# Fitting a nanobody to GABARAPL2

A phenylalanine sits on a strand of gamma-aminobutyric acid receptor-associated protein-like 2 (GABARAPL2), amid hydrophobic side chains bordered by lysines and arginines. This surface is the target for a nanobody of 124 residues.

Target sequence: MKWAFKEEHSLESRCQESSKIRSKYPDRIPVVVEKAPKSSIQDIDKRKFLVPSDLTVAQFMYIIRKRIQLPPEKAMFLFVNKVLPTTSSTMGAIYEEHKDEDGFLYIAYSGENTFGN

Starting binder: QVQLQESGGGLVQPGGSLRLSCAASGFSFSSSLMSWVRQAPEKGLEWVSTIYDDGDEIYYKDSVKGRFTVSRDNAKNTLYLQMNSLKPEDAAQYYCARTFGLDDDPKDPEILLRGQGTQVTVSS

Here is the predicted structure of the unmutated complex.
Amino acid sequence: MKWAFKEEHSLESRCQESSKIRSKYPDRIPVVVEKAPKSSIQDIDKRKFLVPSDLTVAQFMYIIRKRIQLPPEKAMFLFVNKVLPTTSSTMGAIYEEHKDEDGFLYIAYSGENTFGN
Amino acid sequence: QVQLQESGGGLVQPGGSLRLSCAASGFSFSSSLMSWVRQAPEKGLEWVSTIYDDGDEIYYKDSVKGRFTVSRDNAKNTLYLQMNSLKPEDAAQYYCARTFGLDDDPKDPEILLRGQGTQVTVSS
């Protein structure tokens, strides 16, 4: 996936920012959320989140749905490295397993249960 | 089990002062971003203030800056809002909230948990 956040910020800048955040707030994780390619779901108005490690994936999905004003009957899926994470996992556990080399966790959201098709 | 309980609301004349308190339990208060939000009748929630874990980063809505002071006592799991020079526009139900912030937009945090609130009424 081509991340707008990576296109707009150098690797060095992203590494410096994530390292500063993690040093100051060890109980929170830096997350970048972007719409998956070719999804028709609504755009999100904010891309960068500082998320408590103890928040579950299910709770984070609720926050994203609210942010994009997604109607309750519409489906939304989160993808981490093109796979659906377990919704009962904590965001801290997902971060430790799937964090990017720049220290951010990248999450795509989609209205479809398949990534990028 | 997980609770936020606000207190200290009341009726005050314009120019008066109130001090709100919020007792927190059931989560790690000292490692949580905390905010005050308020709601006037027939209006949406309005962000008022955010205070970071150690209290060294504090942000206010522009209309309350200089009049309101947020503080926290992590040893007592308590959040405070000192409100001075109160105006009729400040009348609202005030909520203590556990929030998480966007790193670059601390004035628009997401609410994870809030209490039932405490009423602030300003009238002559």

Numbering runs sequentially along each chain and follows no antibody scheme. Every structure and every effect on binding here is computed, not measured. Each trial alters the template, meaning the best design so far, and is compared with it.

## The hydrophobic patch and the CDR1 edge

Trial 1. The binder's Phe100, in CDR3, rests against target Phe49, Val51, Pro52, Phe60 and Ile63. Would changing Phe100 to Thr help or hurt the interaction?

Prediction: Neither, really, and the template keeps Phe100. Threonine gives up the ring's packing but hydrogen bonds to the backbone of target Leu50, while binder Arg98 and Leu112 settle against target Pro52. These gains may offset the loss.

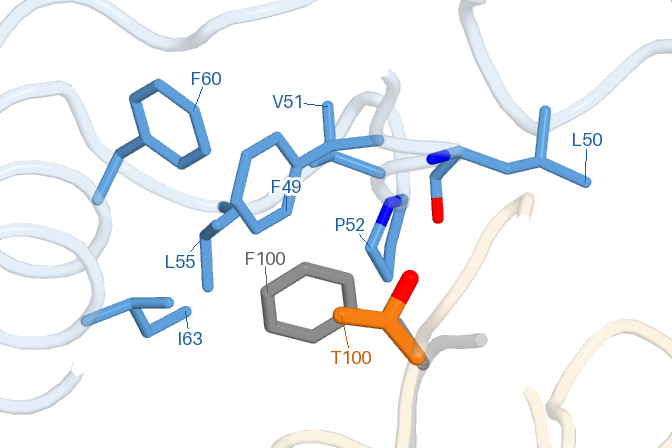
Phe100 to Thr, with the old side chain in gray, the new one in orange, and target residues including Phe49, Leu50 and Ile63 in blue. These views use one predicted model apiece and draw its polar contacts as dashes; the text goes by what most predictions agree on, which may be fewer bonds.

Trial 2. In CDR1, binder Ser31 touches target Asp27 and hydrogen bonds to it. What happens to binding on changing Ser31 to Gln?

Prediction: Binding is expected to stay put, so Ser31 remains. Glutamine makes the same contacts, and its extra length seems to add nothing.

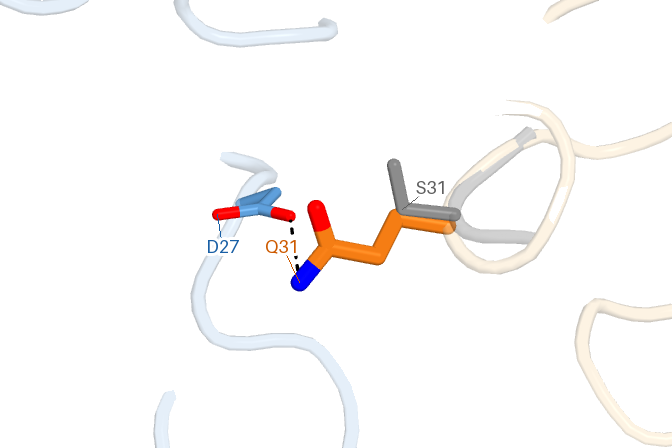
Ser31 to Gln beside target Asp27.

## The charged borders

Trial 3. In CDR2, binder Asp53 lies against target Tyr25 and pairs with target Arg28, while binder Asp56 forms a salt bridge with target Lys24. Good or bad for binding: Asp53 to Glu together with Asp56 to Glu?

Prediction: Good, as modelled, and both changes enter the template. Glu53 keeps the same partners, whereas Glu56 has no steady contact. The contacts do not explain the gain, and this trial alone cannot assign it to either change.

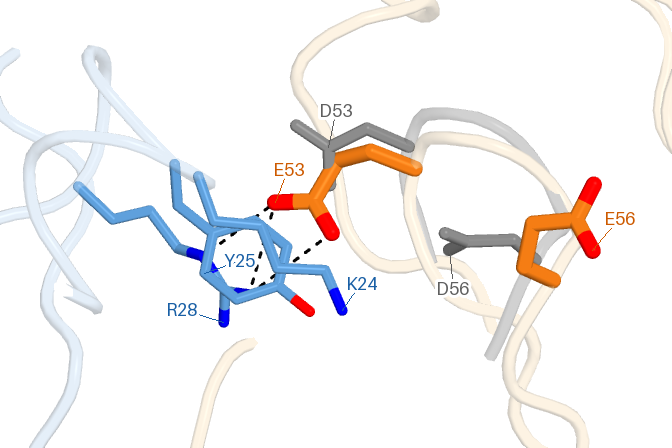
Asp53 to Glu and Asp56 to Glu, with target Lys24, Tyr25 and Arg28.

Trial 4. The binder's Leu102, in CDR3, leans on target Lys46 and Phe49. Would Leu102 to Asn help or hurt?

Prediction: It helps computed binding greatly, and Asn102 is carried forward. Asparagine keeps both contacts and adds a hydrogen bond to Lys46. Its binder neighbour Asp103 now touches Lys46 too, and hydrogen bonds to the backbone of target Arg47 and Lys48. A short, neutral polar side chain probably lets this stretch of loop sit closer to the target.

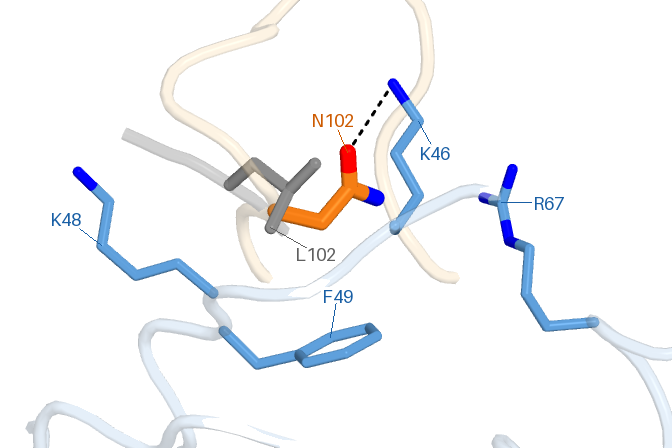
Leu102 to Asn among target Lys46, Lys48, Phe49 and Arg67.

Trial 5. Binder Tyr52, in CDR2, packs against target Tyr25. Suppose the change is Tyr52 to Asp: what happens to binding?

Prediction: Modelled binding increases, and Asp52 joins the template. Aspartate still touches Tyr25 and now hydrogen bonds to it, while binder Glu57 loses its own hydrogen bond to that residue. A compact hydrogen-bonding group may suit this spot better than a bulky ring.

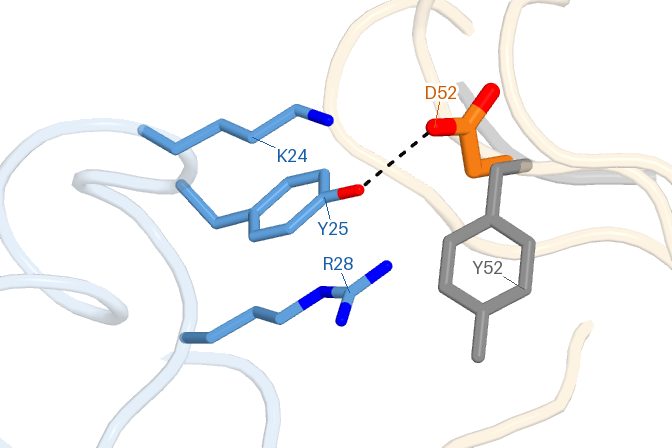
Tyr52 to Asp near target Lys24, Tyr25 and Arg28.

## CDR3 along the target strand

Trial 6. Binder Glu56 only grazes target Lys24. Binder Phe100 now nestles among target Phe49, Leu50, Val51, Pro52, Leu55, Phe60 and Ile63. Is Glu56 to Tyr with Phe100 to Leu good or bad for binding?

Prediction: Very bad for computed binding, so the template stands. Tyr56 finds no lasting partner, and Leu100 reaches only Phe49, Leu50 and Val51. Binder Asp103 gains a salt bridge to target Lys48, but loses its bond to the target's Arg47 backbone and nears the like charge of target Glu17. An underfilled hydrophobic patch is a plausible cause, though the two changes are not separated.

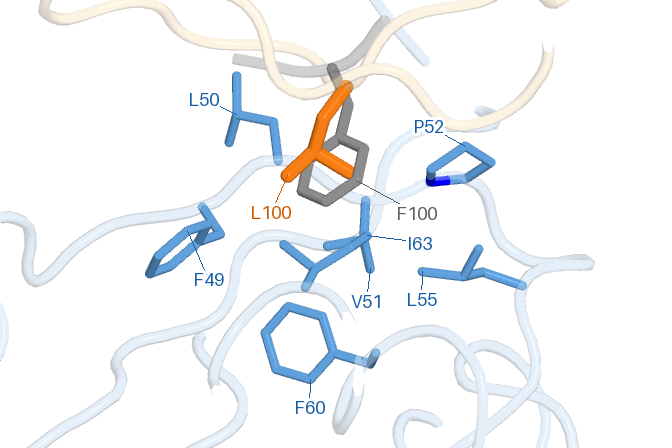
Phe100 to Leu against target residues including Phe49, Leu50, Val51 and Phe60.

Trial 7. The ring of binder Phe100 spans the patch from target Phe49 on the strand to Phe60 and Ile63 on the helix. Would Phe100 to Trp help or hurt?

Prediction: It is expected to hurt badly, and Phe100 stays. The binder can no longer be placed on the target with confidence, so there are no new contacts to interpret. The double ring may simply be too large.

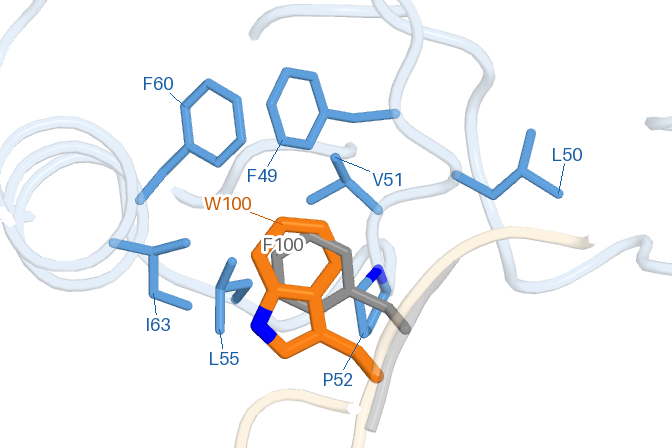
Phe100 to Trp, with target residues including Phe49, Leu55, Phe60 and Ile63.

Trial 8. Binder Arg98 touches target Pro52 and forms a salt bridge with target Asp54. Binder Gly101 shares a backbone hydrogen bond with target Leu50. What happens to binding with Arg98 to Ser and Gly101 to Ala?

Prediction: Computed binding decreases, and neither change is kept. Ser98 makes no steady contact, while Ala101 retains the backbone bond and presses on Leu50. Binder Leu112 shifts from target Leu55 to Pro52. The lost salt bridge, crowding by the new methyl group, or both could be responsible.

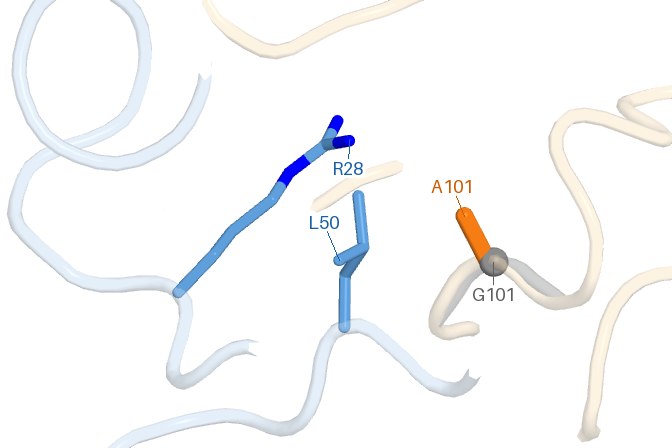
Gly101 to Ala beside target Arg28 and Leu50.

Trial 9. Binder Asp103 lies against target Lys46 and hydrogen bonds to the backbone of target Arg47 and Lys48. Good or bad for binding: Asp103 to Trp?

Prediction: Bad, by a wide modelled margin, and Asp103 remains. Tryptophan hydrogen bonds to target Glu17 and spreads over a target surface that includes Ile21, Pro30, Val31, Leu50 and Phe104. However, aspartate's backbone bonds disappear, and target Lys46 loses its hydrogen bond with binder Asn102 and its salt bridge with binder Asp108. The added packing apparently cannot repay the loss of this polar network.

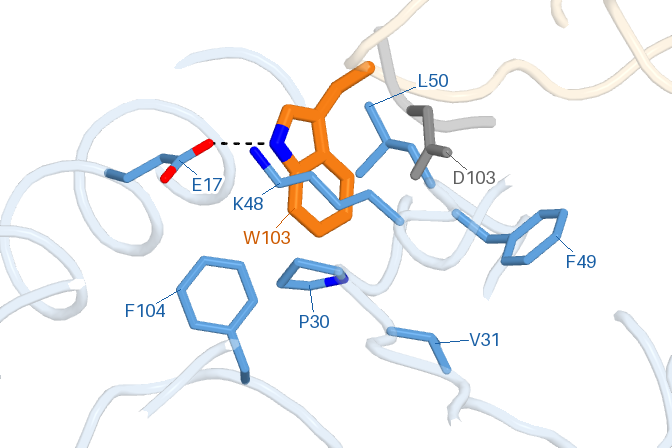
Asp103 to Trp, with the old binder laid onto the new pose, near target Glu17, Pro30, Leu50 and Phe104.

## The rim at target Lys24

Trial 10. Binder Glu56 makes only glancing contact with target Lys24. Would Glu56 to Asp help or hurt?

Prediction: Neither, as modelled, and the template keeps Glu56. Asp56 holds no steady contact. Since undoing this half of trial 3 costs nothing evident, that earlier gain probably comes from binder Glu53.

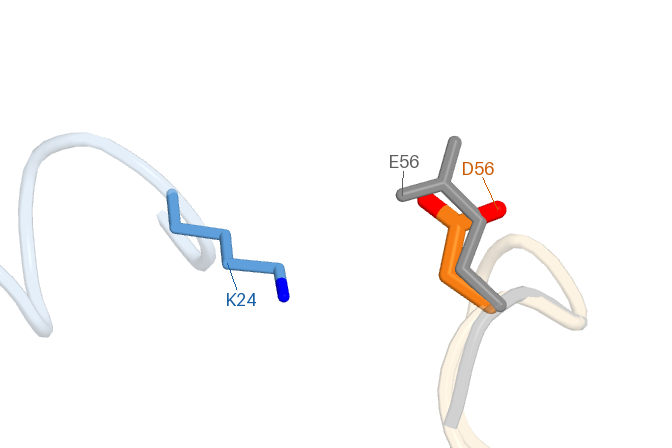
Glu56 to Asp near target Lys24.

Trial 11. Binder Glu57 forms a salt bridge with target Lys24. How does binding respond to changing Glu57 to Met?

Prediction: Expected binding holds level, and Glu57 stays. Methionine merely brushes target Lys24 and Tyr25. The salt bridge seems to be worth little, as is common where water competes for the charges.

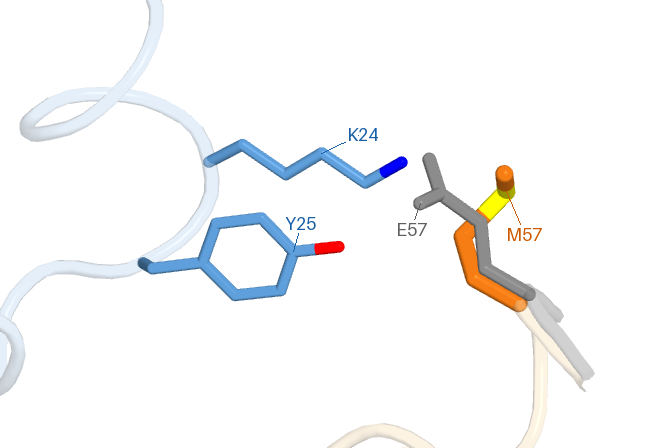
Glu57 to Met beside target Lys24 and Tyr25.

## Around target Lys46 and Arg67

Trial 12. Binder Asn102 hydrogen bonds to target Lys46 and rests on both it and target Phe49. Is Asn102 to Glu good or bad for binding?

Prediction: Very bad, as computed, so Asn102 is retained. Glutamate lies against target Lys48 instead. Binder Asp103 loses its contacts with target Lys46 and the Arg47 backbone, and binder Phe100 leaves target Leu50. An acid might seem suited to nearby lysines, but length and hydrogen-bond geometry appear to matter more here.

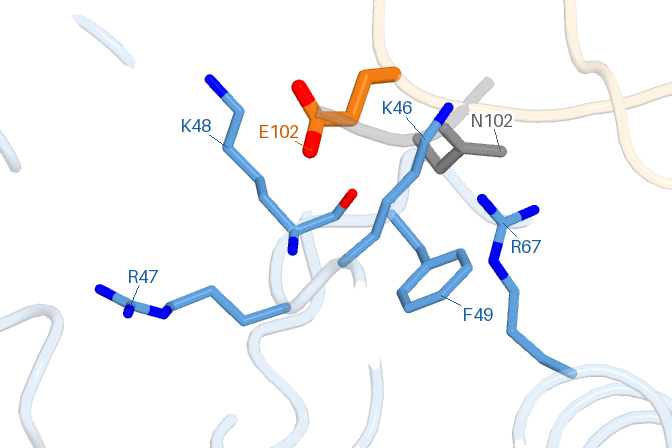
Asn102 to Glu among target Lys46, Arg47, Lys48, Phe49 and Arg67.

Trial 13. Binder Glu110, in CDR3, lies across target Phe49 and Ile63 and pairs with target Arg67. Would Glu110 to Asp help or hurt?

Prediction: It hurts modelled binding, and the template is unchanged. Aspartate keeps Ile63 and the salt bridge but misses Phe49. Binder Asn102 and Asp103 lose hydrogen bonds to the target, and binder Asp108 approaches the like charge of target Asp45. The shorter side chain may pull the loop out of position as it reaches for Arg67.

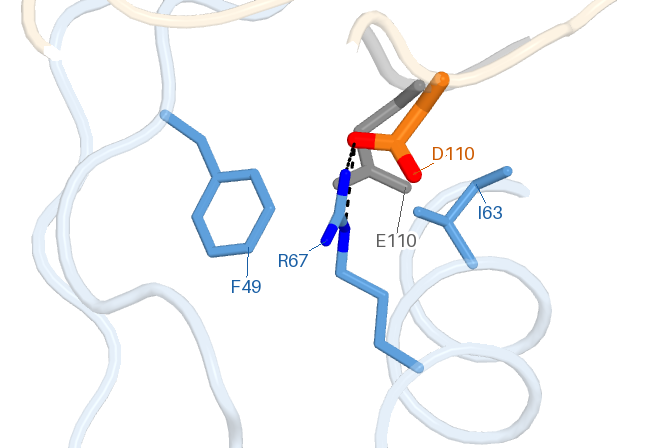
Glu110 to Asp with target Phe49, Ile63 and Arg67.

Trial 14. In the template, binder Glu56 skims target Lys24, and binder Glu110 meets target Phe49, Ile63 and Arg67. What happens to binding when Glu56 to Asp is combined with Glu110 to Asp?

Prediction: Binding is expected to decrease, so both glutamates stay. Asp56 has no stable partner. Asp110 touches Ile63 and pairs with target Lys46 as well as Arg67, yet the Phe49 contact is gone, and binder Asn102 and Asp103 again lose hydrogen bonds. Trials 10 and 13 point to position 110 as the likely cause.

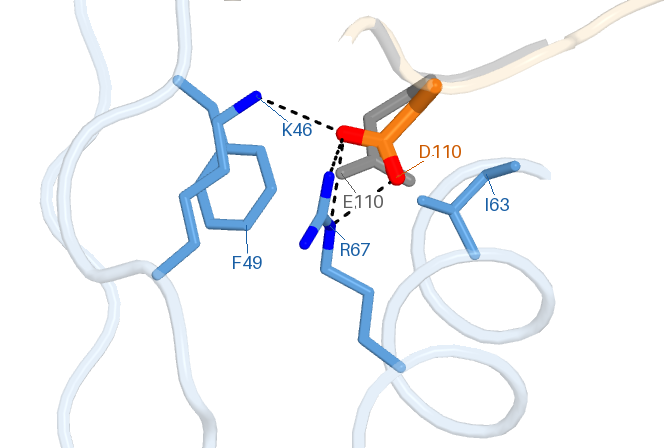
Glu110 to Asp among target Lys46, Phe49, Ile63 and Arg67.

## Target Tyr25 and the strand edge

Trial 15. Binder Glu53 touches target Tyr25 and pairs with target Arg28, while binder Gly101 bonds backbone to backbone with target Leu50. Good or bad for binding: Glu53 to Asp plus Gly101 to Leu?

Prediction: Bad, with a large computed drop, and neither change is adopted. Asp53 keeps the same partners. Leu101 keeps the backbone bond and adds packing against Leu50, while binder Asp52 stops packing against Tyr25. Bulk at 101 may crowd the strand, and shortening 53 may undo the gain of trial 3, but their shares are unknown.

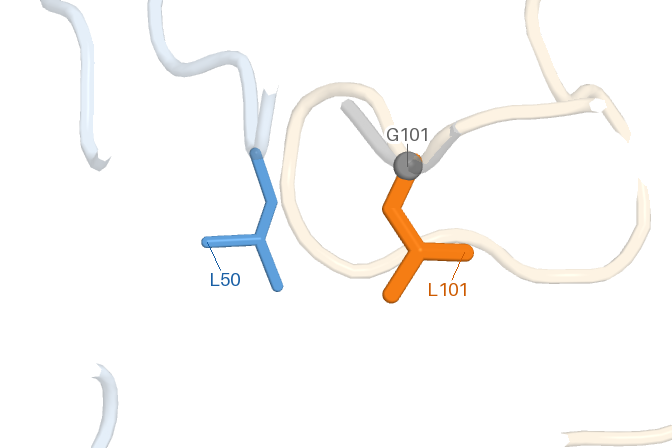
Gly101 to Leu beside target Leu50.

Trial 16. Binder Asp52 touches target Tyr25 and hydrogen bonds to it. Would Asp52 to Asn help or hurt?

Prediction: No real difference is expected, and Asp52 remains. Asparagine keeps the hydrogen bond without the packing, and binder Glu57 regains its bond to Tyr25. This suggests that a small polar side chain is enough, with or without a charge.

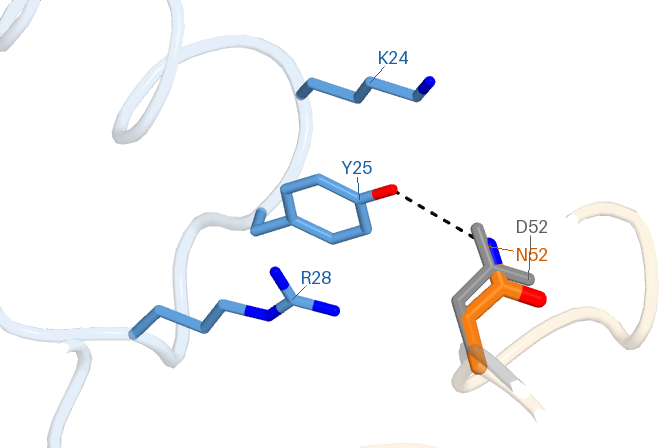
Asp52 to Asn near target Lys24, Tyr25 and Arg28.

Trial 17. Binder Asp103 touches target Lys46 and bonds to the backbone of target Arg47 and Lys48, partly through its own backbone. What happens to binding on changing Asp103 to Pro?

Prediction: Modelled binding decreases, and Asp103 stays. Proline rests on target Leu50 and makes none of those bonds. Binder Asn102 trades its Lys46 hydrogen bond for one to the Lys48 backbone and leaves target Phe49. Proline has neither a backbone NH nor a polar side chain, which probably explains the loss.

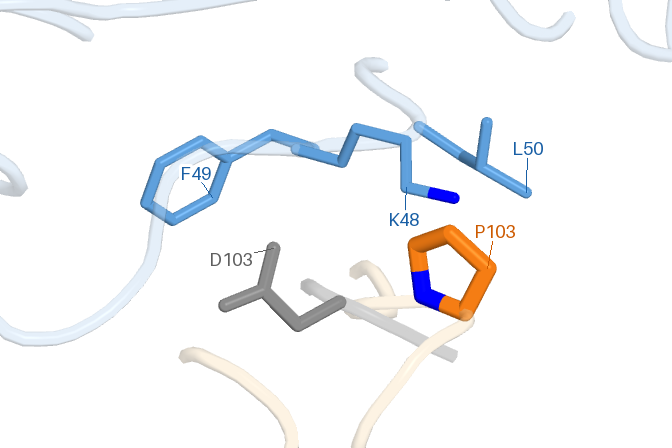
Asp103 to Pro, with the old binder laid onto the new pose, beside target Lys48, Phe49 and Leu50.

## The whole interface

The best design is the template formed in trial 5, and its predicted binding is far better than that of the start. It carries Tyr52 to Asp, Asp53 to Glu, Asp56 to Glu and Leu102 to Asn, and its interface is modelled with confidence.

Final binder: QVQLQESGGGLVQPGGSLRLSCAASGFSFSSSLMSWVRQAPEKGLEWVSTIDEDGEEIYYKDSVKGRFTVSRDNAKNTLYLQMNSLKPEDAAQYYCARTFGNDDDPKDPEILLRGQGTQVTVSS

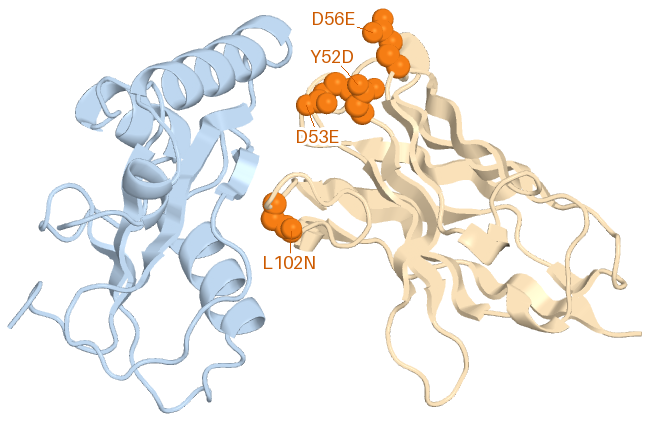
The whole final complex, with the target in pale blue, the binder in pale orange, and side chains that differ from the start as orange spheres.

The predictions favor a CDR3 that follows the target strand closely through hydrogen bonds. Binder Gly101 meets the backbone of target Leu50, a short neutral amide at 102 bonds to target Lys46, and aspartate at 103 holds the backbone of target Arg47 and Lys48. Glutamate at 110 has the length to reach both target Phe49 and Arg67. Phenylalanine at 100 covers the hydrophobic patch, although threonine does about as well in the starting design.

In CDR2, they favor a small polar residue at 52 facing target Tyr25, and probably glutamate at 53 facing target Arg28. Binder positions 31, 56 and 57 tolerate the single changes tried.

The predictions argue against tryptophan at 100 or 103, leucine or glutamate at 102, proline at 103 and aspartate at 110. Leucine at 100, a side chain at 101 and loss of binder Arg98 are also suspect, though each appears only alongside another change. On this target, extra packing or an extra salt bridge is not expected to make up for disturbing the hydrogen bonds along the strand.